Client: My target is UDP-N-acetylmuramate--alanine ligase from Pseudomonadota, an enzyme of cell wall synthesis.

Its sequence is: IEEEIREYLALFHGDTQPGILRRLRETALDWMGQLTQFNPYLTGAVLNGTAGVHSDIHLQVFCDNPKEVAIHLLNAGIQYDVSETRHFAGRGAVETLSFIVRDGDGNAVGLHVALYDTNDLRGAVRADARGRQARANAASVRALLDVG

My starting minibinder, 68 residues long, is: GERYRYRFRNEIAREMFRVKLEAFLRAHGINLDADAIVDGLSDEEIEAAHEGLLEDNFSYPEFLARFV

Here is the predicted structure of the unmutated complex.
């Protein structure tokens, strides 16, 4: 019985159905539009295509005054959690704001916004040795959605 | 300050996890009580789950195995 439950649930974690990934990317893009003044980038499983039905959306913002991001959320009536997460370059911790959003089907999706300063941006957009980017701006996310 | 922010964080993180767990159970037809599970978790357990979600390192199947 327990084995059957684990096997059933594992199927959903490994399922990257195109429709699920598309909805998550659309939700991410919508929120990147709402946060455009903070230079938002998409990262994580939703970017790299490994996201499943209940994957969270991970955004990074790059701005000089991260308190303005929190104020933006408060003005929108959004209750958020604050945590510390690892800097992408391994240098200490950054604050991350976490809250629930709704996708196009009304499903609850976790959204995490890591708050970087503008000085972090140069390292963030550097491609790896294979020319791949660890994060994508809104134009790049739109391009992924257009390819299908 | 920090102590106040920490306490506020745990309350919101618990509610976020409740909403997500409830959605997962419903989507997969799993007959477990999300409220009972979440209300029974310590603040430390909620913090650990939230950190897992923040790092893309949380497994609902592994978590739920503790309750079957």
């Amino acid at each position: 019985i327990e084995e059957e439950i684990r096997e059933y649930l594992a199927l959903f974690h490994g399922d990257t159905q195109p429709g699920i990934l598309r909805r998550l990317r659309e939700t991410a893009l919508d929120w990147m539009g709402q946060l455009t003044q903070f230079n938002p980038y998409l990262t994580g499983a939703v970017l790299n295509g490994t996201a499943g039905v209940h994957s969270d959306i991970h955004l990074q913002v790059f701005c000089d005054n991260p308190k303005e991001v929190a104020i933006h959320l408060l003005n929108a009536g959004i209750q958020y959690d604050v945590s510390e997460t690892r800097h992408f370059a391994g240098r200490g911790a950054v604050e991350t704001l976490s809250f629930i959003v709704r996708d196009g089907d009304g499903n609850a999706v976790g959204l995490h916004v890591a708050l970087y300063d503008t000085n972090d941006l140069r390292g963030a957009v550097r491609a790896d040795a294979r020319g791949r980017q660890a994060r994508a701006n809104a134009a790049s996310v739109r391009a992924l959605l257009d390819v299908g | 300050g920090e102590r106040y922010r920490y306490r506020f964080r745990n309350e919101i993180a618990r509610e976020m996890f409740r909403v997500k767990l409830e959605a997962f159970l419903r989507a997969h037809g799993i007959n477990l009580d999300a409220d009972a599970i979440v209300d029974g978790l310590s603040d430390e357990e909620i913090e650990a789950a939230h950190e897992g979600l923040l790092e893309d390192n949380f497994s609902y199947p592994e978590f739920l195995a503790r309750f079957v």

What is the site like?

Consultant: It is mostly a face of beta strands, including target H58, D81, T96, I100 and H112, bordered by loops. The binder meets it mainly through helices 1 and 3. Every structure and binding effect discussed here is computed, not measured.

Client: What happens with R5Y and L64S together?

Consultant: Loop residue R5 forms a salt bridge with target E95, while L64 in helix 4 grazes target L9. The calculation strongly disfavors the pair and yields no reliable pose. Losing the charge pair or weakening the binder's core could be responsible.

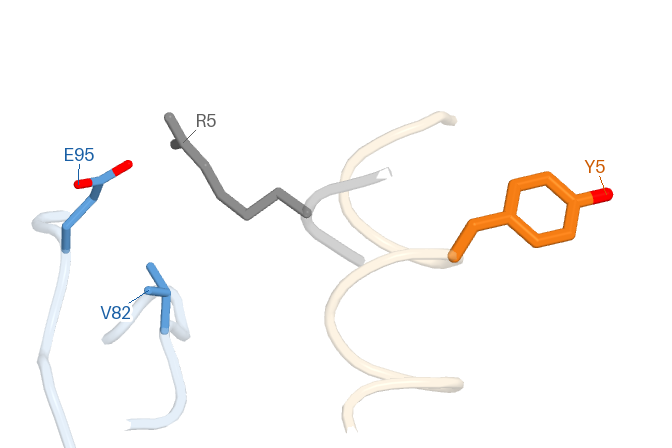
R5Y overlaid on the earlier pose near target V82 and E95, with the old side chain gray, the new one orange and target residues blue. Only one of the repeated predictions is pictured each time, with dashes for its possible hydrogen bonds; the text goes by what most predictions agree on, which may be fewer bonds.

Client: And H28E with G52A?

Consultant: H28 in helix 1 rests against target L9 and F12, and its backbone hydrogen-bonds to target Y8. G52 in helix 3 has no lasting contact. Predicted stability is about the same, so neither is kept. E28 only brushes target Y8 and V53, and A52 adds no contact, suggesting that the histidine's packing is dispensable.

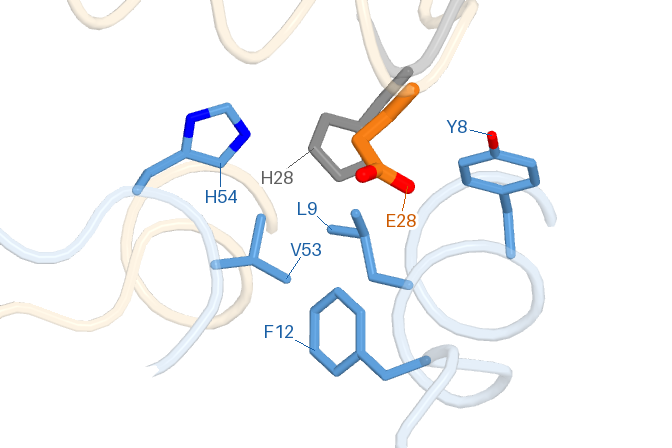
H28E near target Y8, L9, F12 and V53.

Client: What about V19W?

Consultant: V19 in helix 1 lightly touches target I100 and A108. Tryptophan is predicted to destabilize the complex greatly. No dependable pose emerges, perhaps because the large ring cannot fit there.

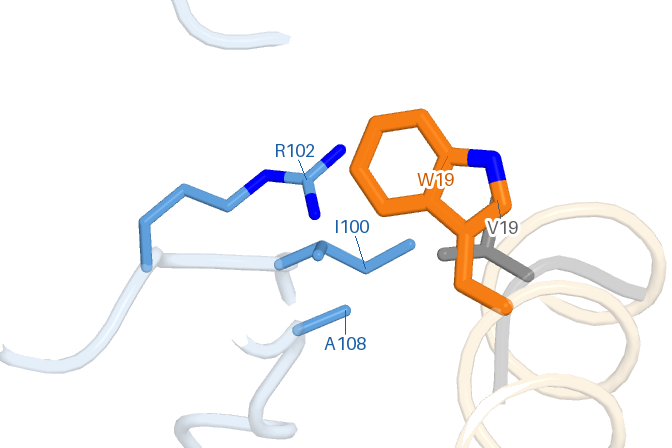
V19W near target I100, R102 and A108.

Client: How do R9K and L54Y fare?

Consultant: Loop residue R9 hydrogen-bonds to the backbone of target V82. L54 in helix 3 nestles against target T85, T96 and H112, with its backbone bonded to target H58. This variant is heavily disfavored by the calculation and cannot be placed with confidence. Tyrosine may crowd the strands, though the lysine could also contribute.

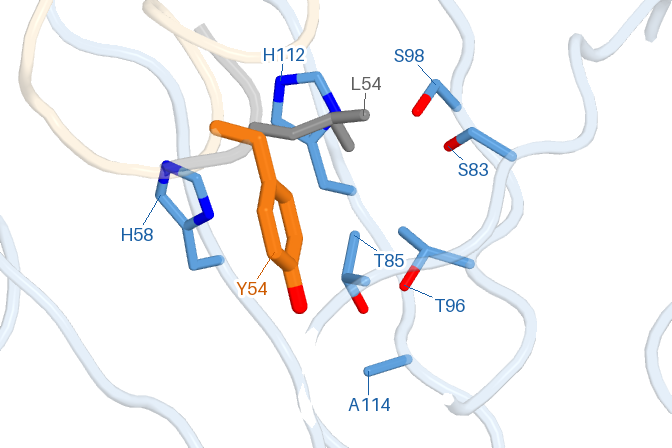
L54Y overlaid on the earlier pose, near target H58, T85, T96 and H112.

Client: What does I12S do?

Consultant: I12 in helix 1 lies against target Y80 and D81. Serine is predicted to destabilize the complex, and the pose is uncertain. A small polar side chain probably covers this surface poorly.

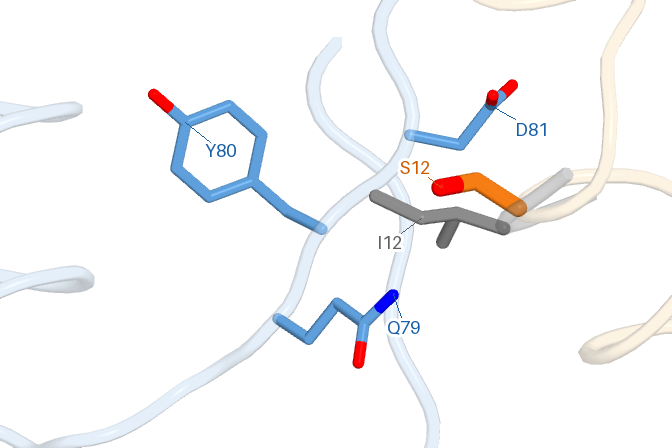
I12S beside target Q79, Y80 and D81.

Client: And I12T, replacing that same isoleucine?

Consultant: The calculation disfavors it too. Threonine still meets target Y80 and D81, and binder K20 gains contact with target V109. Both polar replacements fall short, so isoleucine's nonpolar bulk seems to matter.

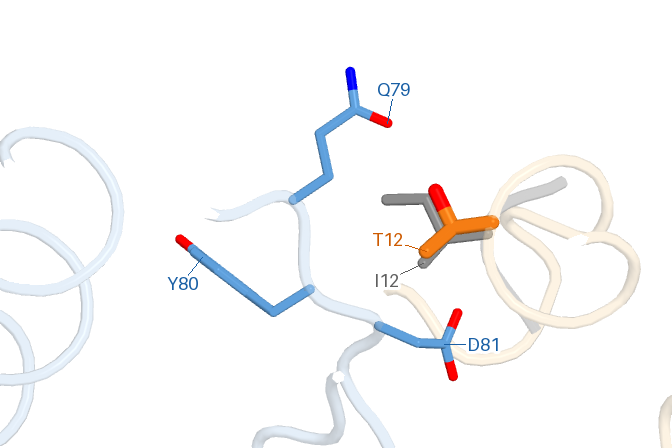
I12T beside target Q79, Y80 and D81.

Client: How about V19T, at the valine that grazes target I100 and A108?

Consultant: The prediction hardly moves, and the starting design remains the running best. T19 leans on target I100, while binder L53 and Y60 pick up target D56 and H54, respectively. Given the tryptophan result, size appears more important here than polarity.

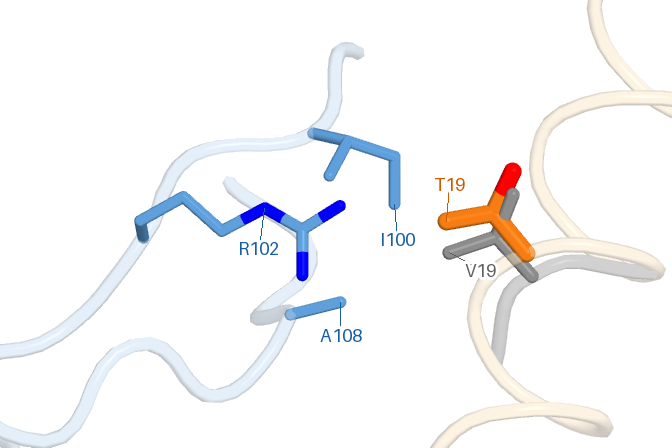
V19T near target I100, R102 and A108.

Client: What about D56E in the binder?

Consultant: This loop aspartate hydrogen-bonds to the backbone of target A45, and both bonds to and rests against target H58. Glutamate is strongly favored by the calculation, making this the running best. It keeps the A45 bond and lies along target G44, A45 and H58, although the H58 hydrogen bond goes and binder H28 loses target F12. The extra methylene probably lets it settle more snugly.

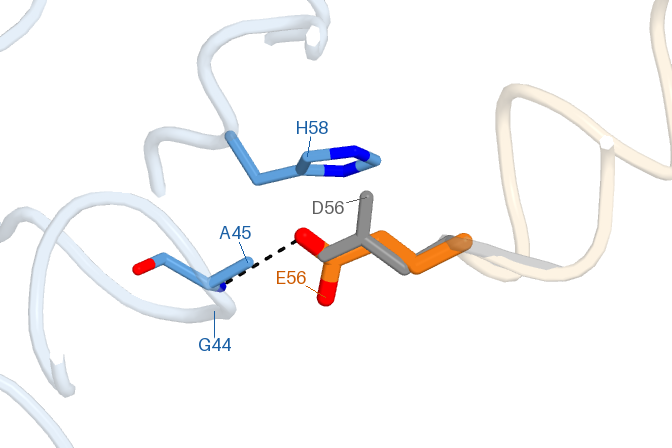
D56E beside target G44, A45 and H58.

Client: What does L53K do on that background?

Consultant: L53 in helix 3 hydrogen-bonds through its backbone to target H58. Computed stability is essentially unchanged, so leucine stays. Lysine keeps that bond, adds one to the backbone of target H54 and forms a salt bridge with target D56. The pose shifts, however. Helix 1 gains some contacts, but binder K20 loses target D56 and I100, and binder H50 loses its hydrogen bond to target D81. The gains and losses may cancel.

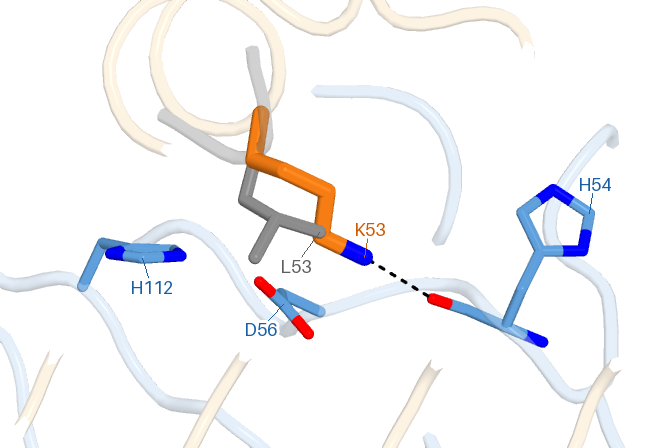
L53K near target H54, D56 and H112.

Client: And E47R with L54V?

Consultant: Both sit in helix 3, where E47 has no persistent contact and L54 touches target T85, T96 and H112. The pair is predicted to stabilize the complex and joins D56E in the running best. R47 forms a salt bridge with target D81, against which binder H50 now also rests. V54 retains target T96, H112 and the backbone bond to H58. Reversing a negative charge near an aspartate plausibly helps, but this variant cannot apportion the credit.

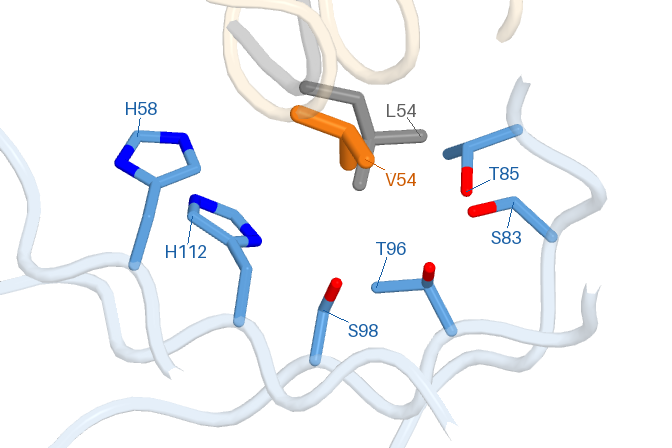
L54V among target H58, T85, T96 and H112.

Client: What comes of E56F with V68A?

Consultant: Binder E56 contacts target G44 and H58 and bonds to the backbone of A45. Terminal V68 has no stable contact in this design. A large destabilization is predicted, with no trustworthy pose. Phenylalanine is bulky and its ring cannot make that hydrogen bond, a likely cause, though V68A may share the blame.

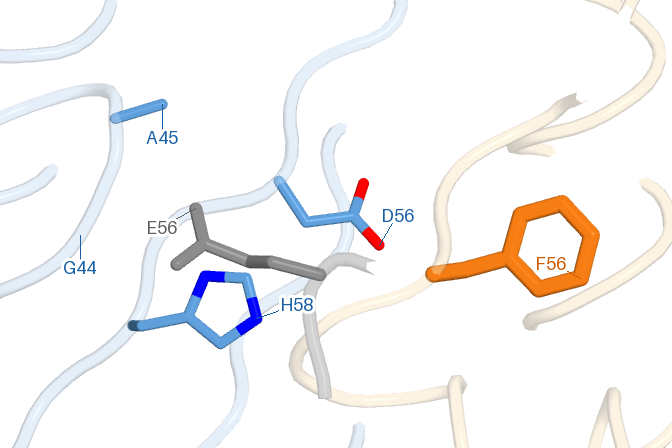
E56F overlaid on the earlier pose, near target G44, A45 and H58.

Client: How about R9E with E55D?

Consultant: R9 now only skims target D81 and V82, while E55 in helix 3 lies against target T85. The calculation is indifferent, and neither is carried forward. E9 grazes target D81 and D55 grazes T85, suggesting that these peripheral contacts count for little.

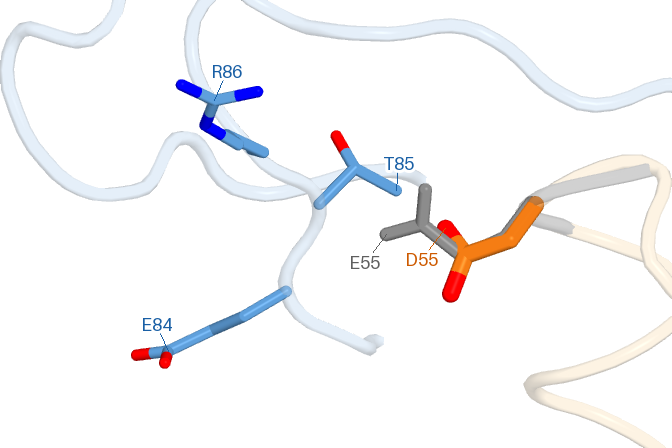
E55D near target E84, T85 and R86.

Client: What about G29M with H50G?

Consultant: Loop residue G29 has no regular partner, whereas H50 in helix 3 touches and hydrogen-bonds to target D81. The calculation disfavors this variant. Neither new residue engages the target, although binder R9 regains its bond to target V82. Glycine removes the histidine's contacts and may loosen the helix, but its effect is not isolated.

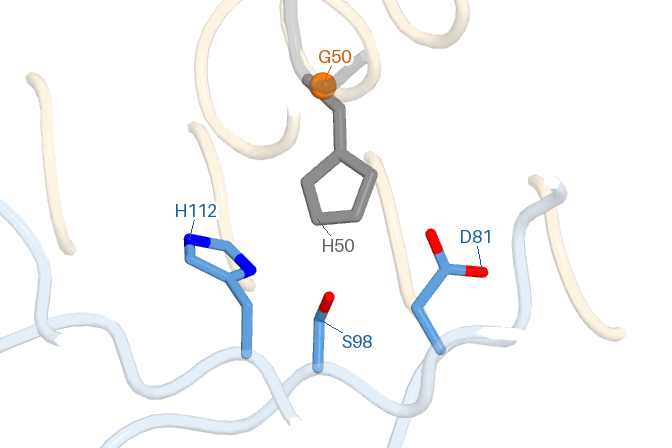
H50G near target D81, S98 and H112.

Client: And R3E with A65T?

Consultant: Neither R3, in a loop, nor A65, in helix 4, holds a target contact. Predicted stability stays level, so both substitutions are dropped. T65 reaches target L9, and binder F24 and P61 meet target F12, but this outlying patch apparently offers little.

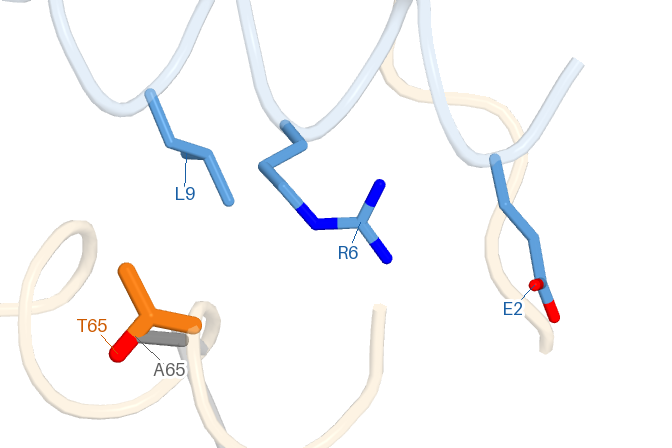
A65T near target E2, R6 and L9.

Client: What does I30L do?

Consultant: Loop residue I30 has no consistent contact in the running best. The calculation shows no real preference, and isoleucine stays. Leucine touches target I5 and Y8, with binder F24 and P61 again meeting target F12. More contact on this patch seems to bring no reward.

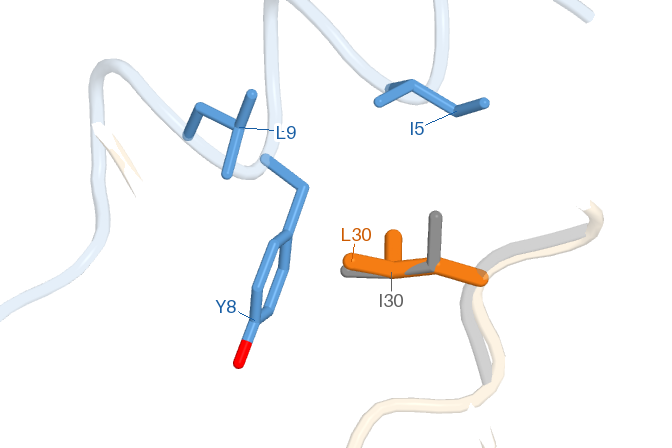
I30L near target I5, Y8 and L9.

Client: What about R47S, at the arginine paired with target D81?

Consultant: It is predicted to destabilize the complex severely. Serine makes no lasting contact, and a new hydrogen bond from binder E56 to target H58 does not compensate. This single substitution shows that arginine matters to the prediction, probably through its salt bridge. Whether L54V also helps remains open.

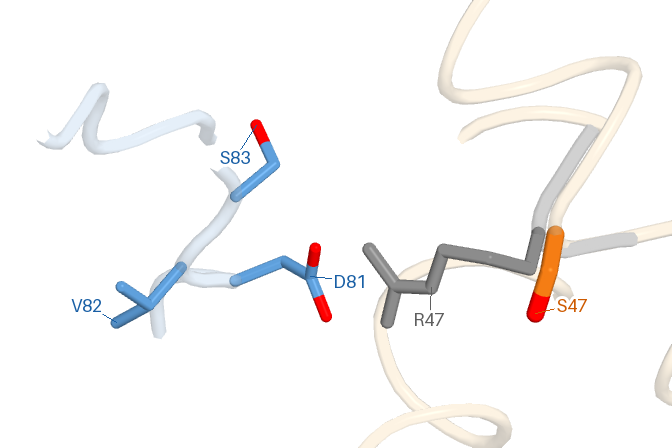
R47S near target D81, V82 and S83.

Client: And L53K, now with R47 and V54 present?

Consultant: L53 still offers just its backbone bond to target H58. This time lysine is favored by the calculation and enters the running best. It again keeps that bond, pairs with target D56 and bonds to the backbone of target H54. Binder E15, M16 and V19 gain target I100, G110 and A108, respectively, while K20 gives up its salt bridge and H50 its packing against target D81. Perhaps R47, by holding D81, makes such losses cheaper than before.

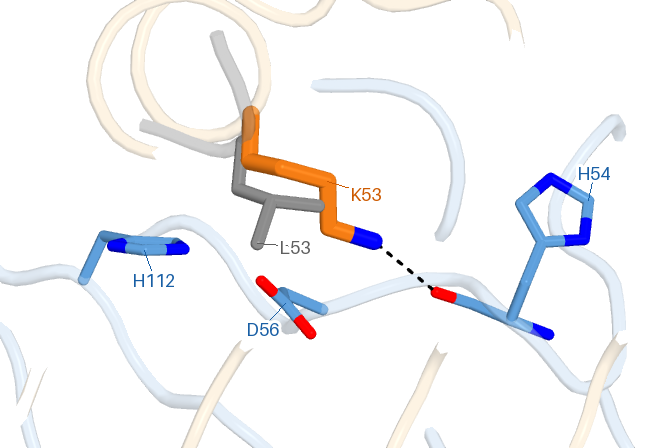
L53K beside target H54, D56 and H112.

Client: Which design is best overall?

Consultant: The one carrying E47R, L53K, L54V and D56E, which the calculation strongly favors over the start and models with a confident interface.

Its sequence is: GERYRYRFRNEIAREMFRVKLEAFLRAHGINLDADAIVDGLSDEEIRAAHEGKVEENFSYPEFLARFV

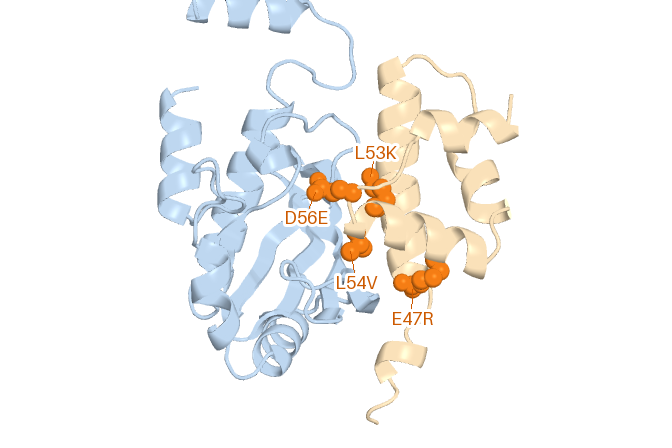
The final complex, with the target pale blue, the binder pale orange and side chains that differ from the start as orange spheres.

Client: So what does this target want from a binder?

Consultant: The predictions favor long, charged side chains in and just after helix 3: arginine at 47 for target D81, glutamate at 56 for target G44, A45 and H58, and, once R47 and V54 are present, lysine at 53 for target D56. They favor nonpolar bulk at 12, against target Y80, and a compact residue at 19. Binder M16 and K20 also line the modelled interface, though no variant tests them.

Paired substitutions suggest, less firmly, keeping histidine at 50 and an aliphatic residue at 54, and avoiding aromatic rings at 54 and 56. Single substitutions argue against tryptophan at 19 and small polar residues at 12 or 47. Extra contacts around target I5, Y8, L9 and F12 bring no predicted gain.